# Fitting a minibinder to a DUF2118 domain

A surface that mixes tyrosine rings, charged side chains and exposed backbone poses a chemical problem: a binder must cover its greasy parts while replacing the water that its polar groups give up. Here that surface belongs to a DUF2118 domain-containing protein from Thermoprotei.

Target sequence: MEKYNYPEVFVKGLHNGKYCIVQTNNEFYLIEKERLGRDVDRNKVYTNIIYEEILNYVDLVEARIQIDTIVVPEFTLDKKELKGIFVKKDTPLCLIEVKGIQPYVFIKEGDNIDEKDKIAYTITGKGEVRVTKSPCKGIVLLVINLPWEQPEKYILAVVSKDDAREIIIRKS

Starting 73-residue minibinder: DITIKDLADHFARKMYRQGRLDRDSEVETYTYTDSNGITYYVIVLYKEDGSYYTIYINVKTLRLVKEEFHPAQ

Folding the sequences together gives this model.
């Protein structure tokens, strides 16, 4: 039996989420938002949001993130340190659309992928299995499900290794 | 190339986002071959209250065949 930890997305500033990441002296600390001091520098604070709401901060036309973002691929309160992926505002994204009757996305945030890597399967209306191959190389930043779309859709975002900063987030 | 673990991760994430699973879900996977010789990937997703979902996927077609909900005892 395996325990599964889900990803969390943090964006710059104060938002409605329960948790914040605070940056100080080039270090990152996880803290509950209610425990923030009144004098916190909002330019050094990142608050979690509902994951799919990150689309509000993705320019789908220009293909870039519109806010400084930290993605934590495996968020848990049970560890002293978490891995995060930091990207700055205006970082270019390779956006990949996957849609079908039964889309299966098997890449995760933090994965390193190359061009032509198999990243998803879809089942067509005729019952055929189609494979989606990555058009780009980099680190998987976001795996966004839009289940209300007909057919069901995912938007995948990949960022260049040069544009992503891997960080360690410590519990305070 | 797709594995039962890839499928389990996929369904766990999807169902969590739908509000059907708790944070830190436990996952169990196995294969099952029925009396007709049809093999399924079986994915069991546990909630904290002991209730769980069982997802059956045909190994050859990759189609979701059945999803069951089992209330806590």
């Amino acid at each position: 039996m395996e325990k599964y930890n889900y990803p969390e997305v943090f964006v710059k500033g104060l938002h409605n989420g329960k948790y914040c990441i605070v940056q100080t002296n080039n270090e990152f600390y996880l803290i509950e938002k209610e425990r923030l001091g009144r004098d916190v520098d909002r330019n050094k604070v990142y608050t979690n949001i509902i994951y799919e709401e990150i689309l509000n901060y993705v320019d789908l036309v220009e293909a870039r993130i519109q806010i400084d973002t930290i993605v934590v691929p495996e968020f848990t309160l049970d560890k002293k340190e978490l891995k995060g992926i930091f990207v700055k505002k205006d970082t270019p994204l390779c956006l990949i659309e996957v849609k079908g009757i039964q889309p299966y996305v098997f890449i995760k945030e933090g994965d390193n992928i190359d061009e032509k890597d198999k990243i998803a399967y879809t089942i067509t209306g005729k019952g055929e299995v189609r494979v989606t191959k990555s058009p780009c190389k980099g680190i998987v930043l976001l795996v966004i499900n839009l289940p209300w779309e007909q057919p069901e859709k995912y938007i995948l975002a990949v960022v260049s290794k040069d544009d992503a900063r891997e960080i360690i987030i410590r519990k305070s | 190339d797709i594995t039962i673990k890839d499928l389990a991760d996929h369904f766990a994430r999807k169902m969590y986002r739908q509000g059907r699973l708790d944070r830190d879900s436990e996952v169990e996977t196995y294969t099952y071959t029925d009396s007709n010789g049809i093999t399924y990937y079986v994915i069991v997703l546990y909630k904290e209250d002991g209730s769980y979902y069982t997802i059956y996927i045909n190994v050859k077609t990759l189609r979701l065949v059945k999803e069951e909900f089992h209330p806590a005892q």

Every structure and binding effect below is computed, so however believable, none has been measured. Substitutions are always in the binder, and each mutant is compared with the parent, the best design so far.

## 1. D24F

What does D24F do in a binder loop? The ranking is essentially unchanged, and the parent stays. Aspartate rests against target K3, whereas phenylalanine only grazes target Y4 and N5, apparently finding little to cover.

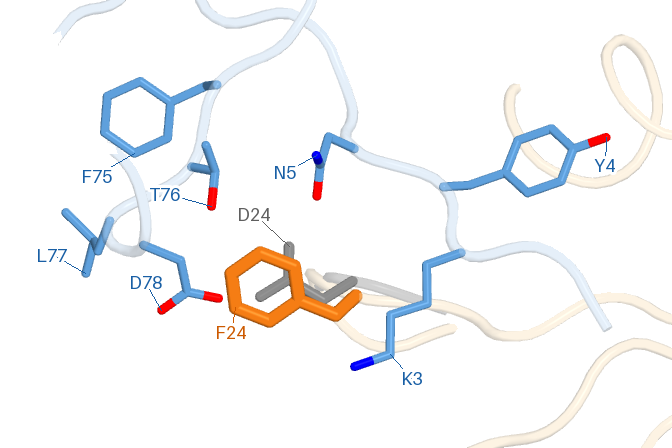
D24F near target K3, Y4 and N5, with the old side chain gray, the new one orange and target residues blue. Throughout, dashed lines are the polar contacts of just the one model drawn; only those that persist from model to model count as bonds in the text.

## 2. D9E

How does D9E, in the first helix, fare? This mutant is a better predicted binder and becomes the parent. Glutamate preserves the contact with target Y4 and the salt bridge to target K108, and now also packs against that lysine. Its extra methylene probably gives a more comfortable reach.

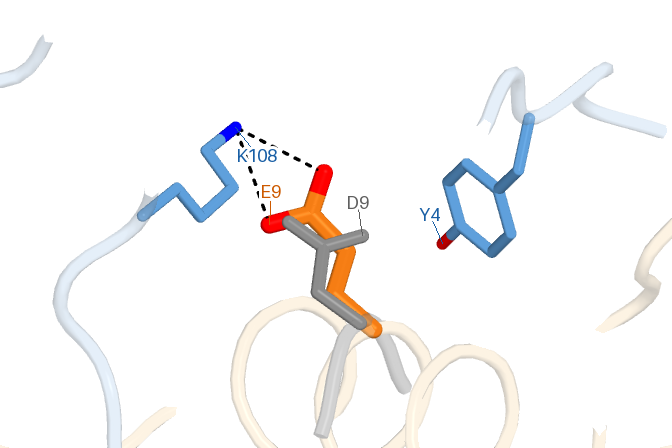
D9E with target Y4 and K108.

## 3. H10M and R13K

What follows from the helix substitutions H10M and R13K? The pair ranks worse and is dropped. Methionine still touches target Y104, but loses histidine's packing on Y154 and hydrogen bonds to the P103 and V105 backbone. Lysine retains the salt bridge to target E109 but leaves K108. Either change could be responsible.

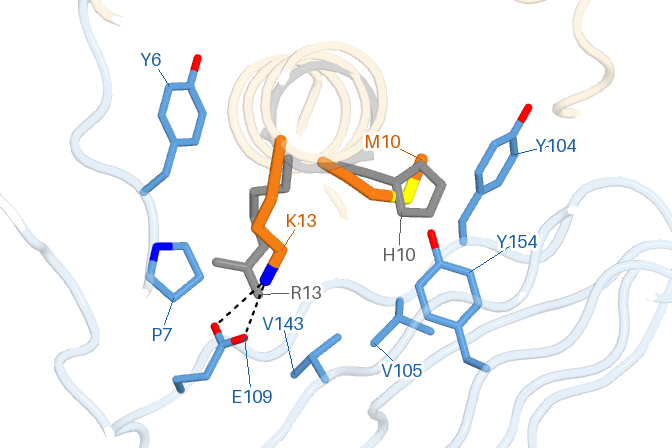
H10M and R13K among target Y6, Y104, V105, E109 and Y154.

## 4. A8L and E9V

How does the helix take A8L with E9V? The result is a far poorer predicted binder. Leucine, like alanine, scarcely reaches the target. Valine meets target F106 but gives up Y4 and the K108 salt bridge, a plausible cost, though the substitutions are not separated.

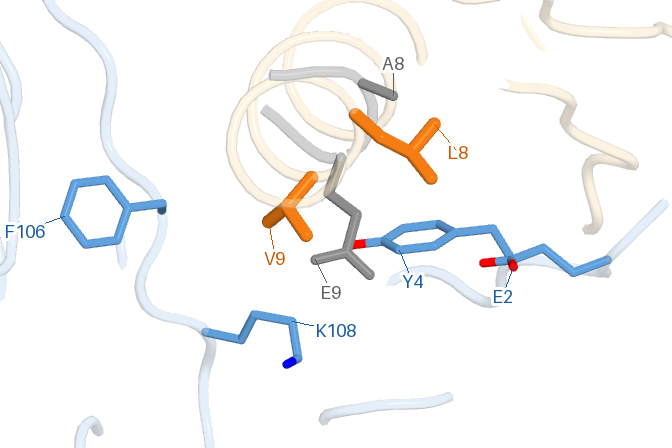
A8L and E9V near target E2, Y4, F106 and K108.

## 5. S25K and E28Q

Where do S25K and E28Q leave the design? It ranks worse. In the loop, serine hydrogen-bonds to target Y6 and pairs its backbone with that of Y4; lysine does neither. Strand position 28 touches target M1 either way, so suspicion falls on the loop.

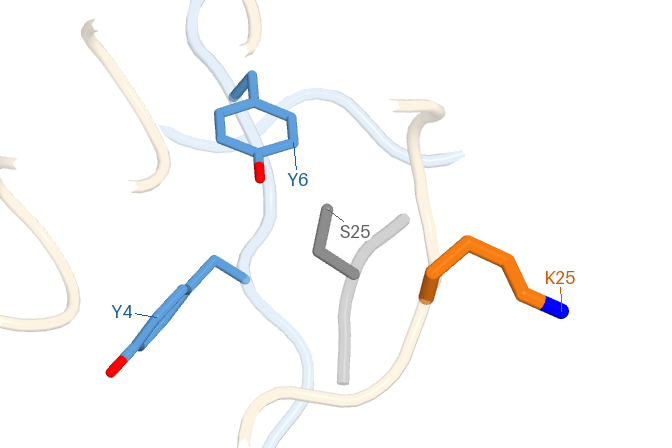
S25K beside target Y4 and Y6.

## 6. R23K and V27R

What comes of combining R23K and V27R? Predicted binding is far poorer. Loop residue 23 loses its salt bridge to target E8 and most of its contact with F75. Strand residue 27 gains a salt bridge to target E2 but leaves Y4. The new ion pair seemingly cannot repay the combined losses.

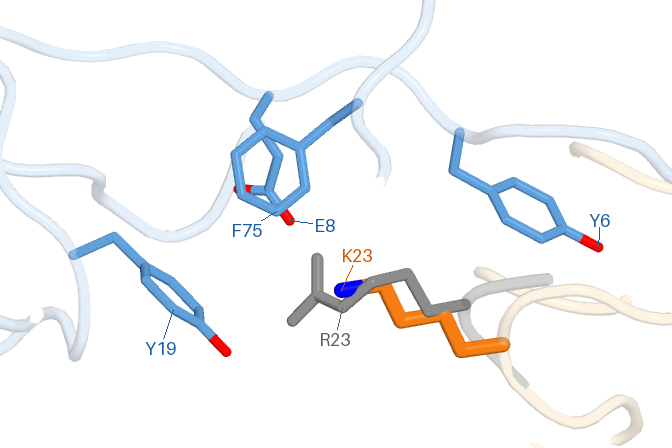
R23K near target Y6, E8, Y19 and F75.

## 7. H10N and E28P

How do H10N and E28P compare with the parent? Together they rank worse. Asparagine hydrogen-bonds to target Y154 and the V105 backbone, but loses the P103 bond and the packing on Y154. Proline still touches target M1, yet lacks a backbone NH and may disturb the binder's strand, so the cause is uncertain.

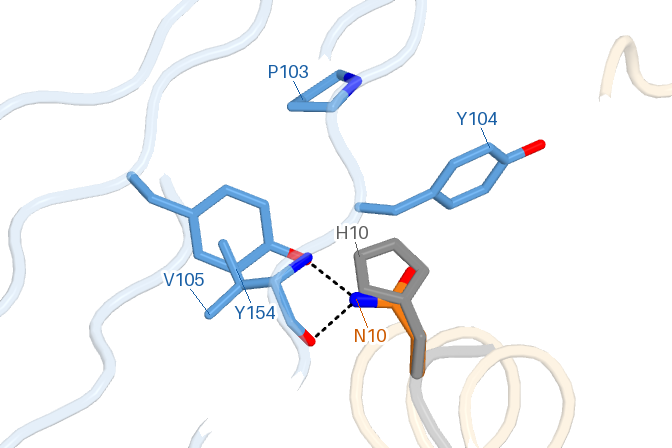
H10N with target P103, Y104, V105 and Y154.

## 8. S25Y

What happens with S25Y alone? It makes a poorer predicted binder. Tyrosine lies against target Y4 and Y6, but serine's hydrogen bonds disappear, as they do with lysine. A small polar residue probably lets this loop approach closely enough to form them.

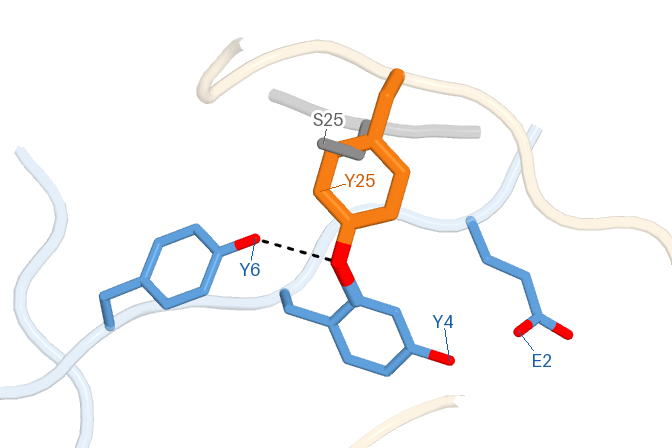
S25Y near target E2, Y4 and Y6, with the old binder laid onto the new pose.

## 9. Y16L

What is the effect of Y16L in the helix? This mutant ranks far worse. Leucine still contacts target Y6 but cannot hydrogen-bond to E8, and binder A12, R23 and D24 lose contacts too. Tyrosine's ring and hydroxyl likely help organize this whole patch.

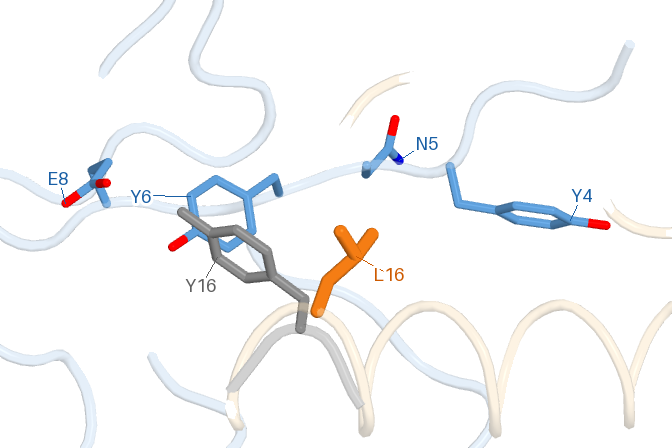
Y16L beside target Y4, N5, Y6 and E8.

## 10. R13V

And R13V, a helical turn earlier? It yields a poorer predicted binder. Valine keeps contact with target Y6 but loses the packing on K108 and the salt bridge to E109, suggesting that length and positive charge are useful here.

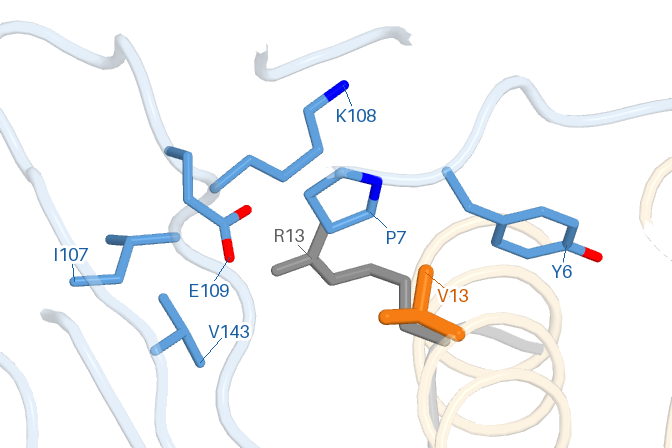
R13V near target Y6, P7, K108 and E109.

## 11. H10Y and D24N

How do H10Y and D24N perform? The mutant ranks better, and both substitutions enter the parent. Tyrosine keeps the hydrogen bond to target P103, adds one to Y154, and packs across Y104, V105, F106 and Y154. Asparagine loses a hydrogen bond to target N5 but removes a negative charge near D78. Either may contribute.

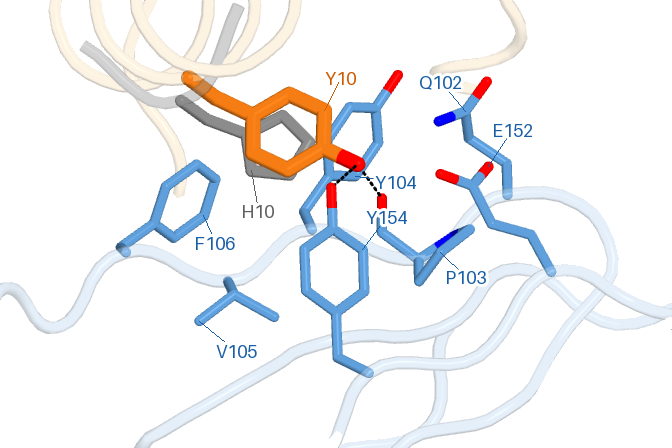
H10Y among target P103, Y104, V105, F106 and Y154.

## 12. A12M and E26F

What do A12M in the helix and E26F in the strand bring? A poorer predicted binder results. The larger side chains touch the same target residues as before, Y4 and M1 respectively. Binder R23 loses target F75 and binder Y46 loses M1, but the contacts offer no clear explanation.

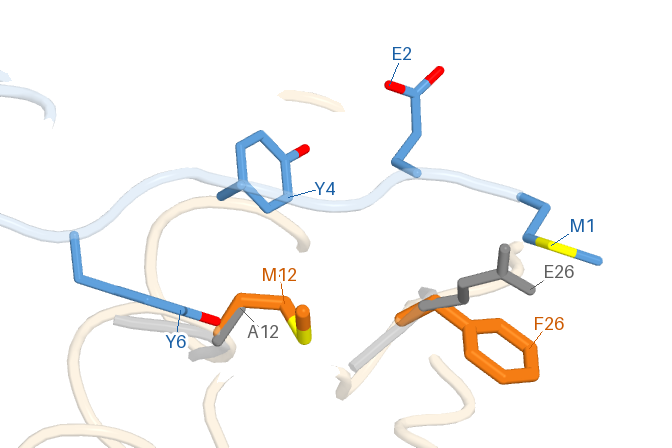
A12M and E26F with target M1, E2, Y4 and Y6.

## 13. K14D and R17E

What if K14D and R17E reverse charges along the helix? The design ranks far worse. Residue 14 gains a hydrogen bond to target N145, but now faces E152 with a like charge instead of a salt bridge. Residue 17 loses its hold on target Y51, E52, E109 and V143. This acidic region probably repels the new carboxylates.

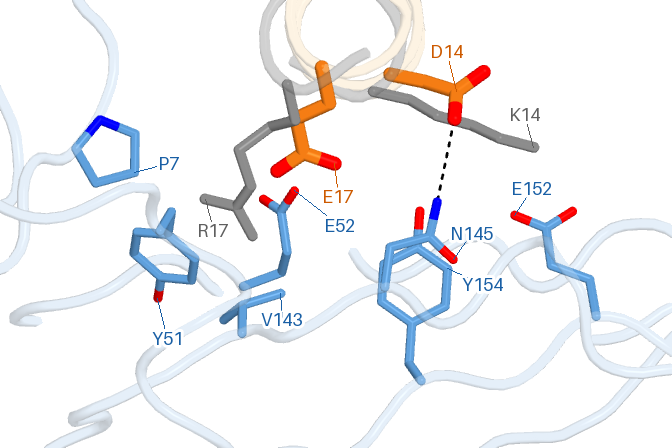
K14D and R17E near target Y51, E52, V143, N145 and E152.

## 14. K5E and R17K

How does the helix respond to K5E with R17K? This is a better predicted binder and the new parent. Lysine 17 keeps target Y51, the E109 salt bridge and the V143 backbone hydrogen bond, while a backbone bond to E52 replaces the salt bridge there. Residue 5 loses its salt bridge to target E2. Binder Y16 gains contacts with target E8, and binder Q18 with E52, perhaps reflecting better seating, but neither substitution can claim sole credit.

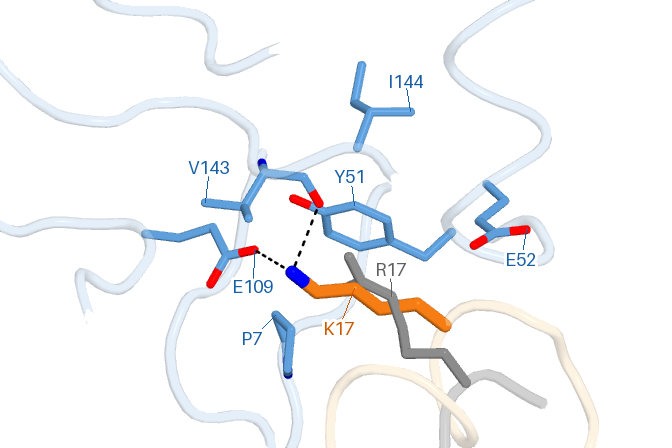
R17K with target Y51, E52, E109 and V143.

## 15. Y10D and E28V

What is the outcome of Y10D with E28V? They rank worse and are not kept. Aspartate retains target Y104 and the hydrogen bond to Y154, but loses the P103 bond and the ring's broader packing. Valine still touches target M1, making position 10 the likelier cause.

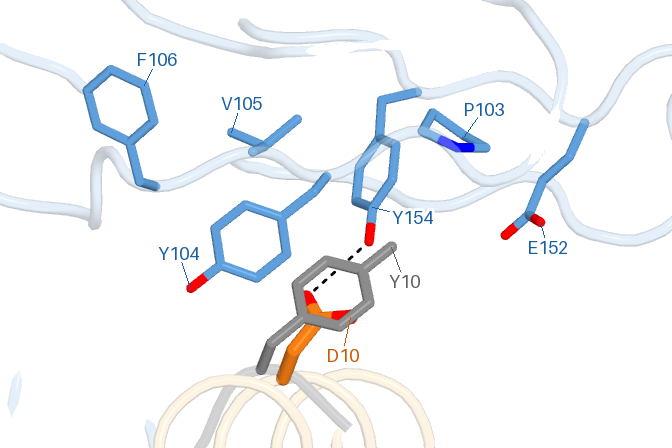
Y10D among target P103, Y104, V105, F106 and Y154.

## What this target wants

The best design is mutant 14, carrying K5E, D9E, H10Y, R17K and D24N. It ranks far better than the start, with a confidently predicted interface.

Final sequence: DITIEDLAEYFARKMYKQGRLDRNSEVETYTYTDSNGITYYVIVLYKEDGSYYTIYINVKTLRLVKEEFHPAQ

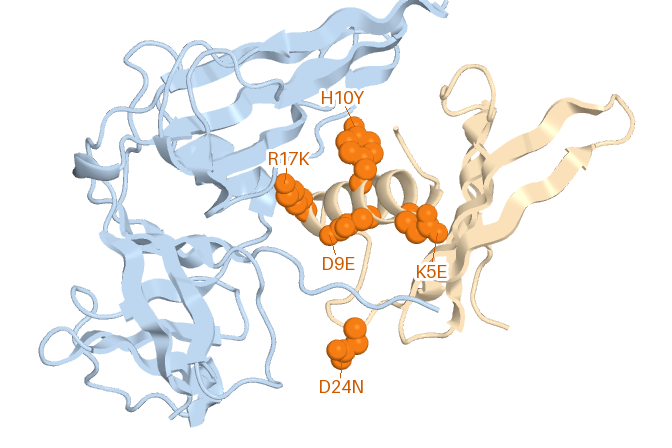
The final complex, with the target pale blue, the binder pale orange and substituted side chains as orange spheres.

The binder's first helix carries most of the interface. The predictions favor glutamate at 9 for target K108, and tyrosine at 16 for target Y6 and E8. At 10 they favor a ring that hydrogen-bonds to target P103 and packs on Y104 and Y154, though every change there has a partner substitution. Long, positive side chains suit 13, 14 and 17, facing target E109 and E152.

Outside the helix, the favored design keeps R23 against target F75, V27 against Y4, and backbone hydrogen bonds from 27, 62 and 64 to target E2, Y104 and Q102. Serine is preferred at 25, although it is not among the final contacts.

The predictions argue against acidic residues at 14 and 17 together, bulk at 25, and exchanging the helix's polar contacts for purely hydrophobic side chains.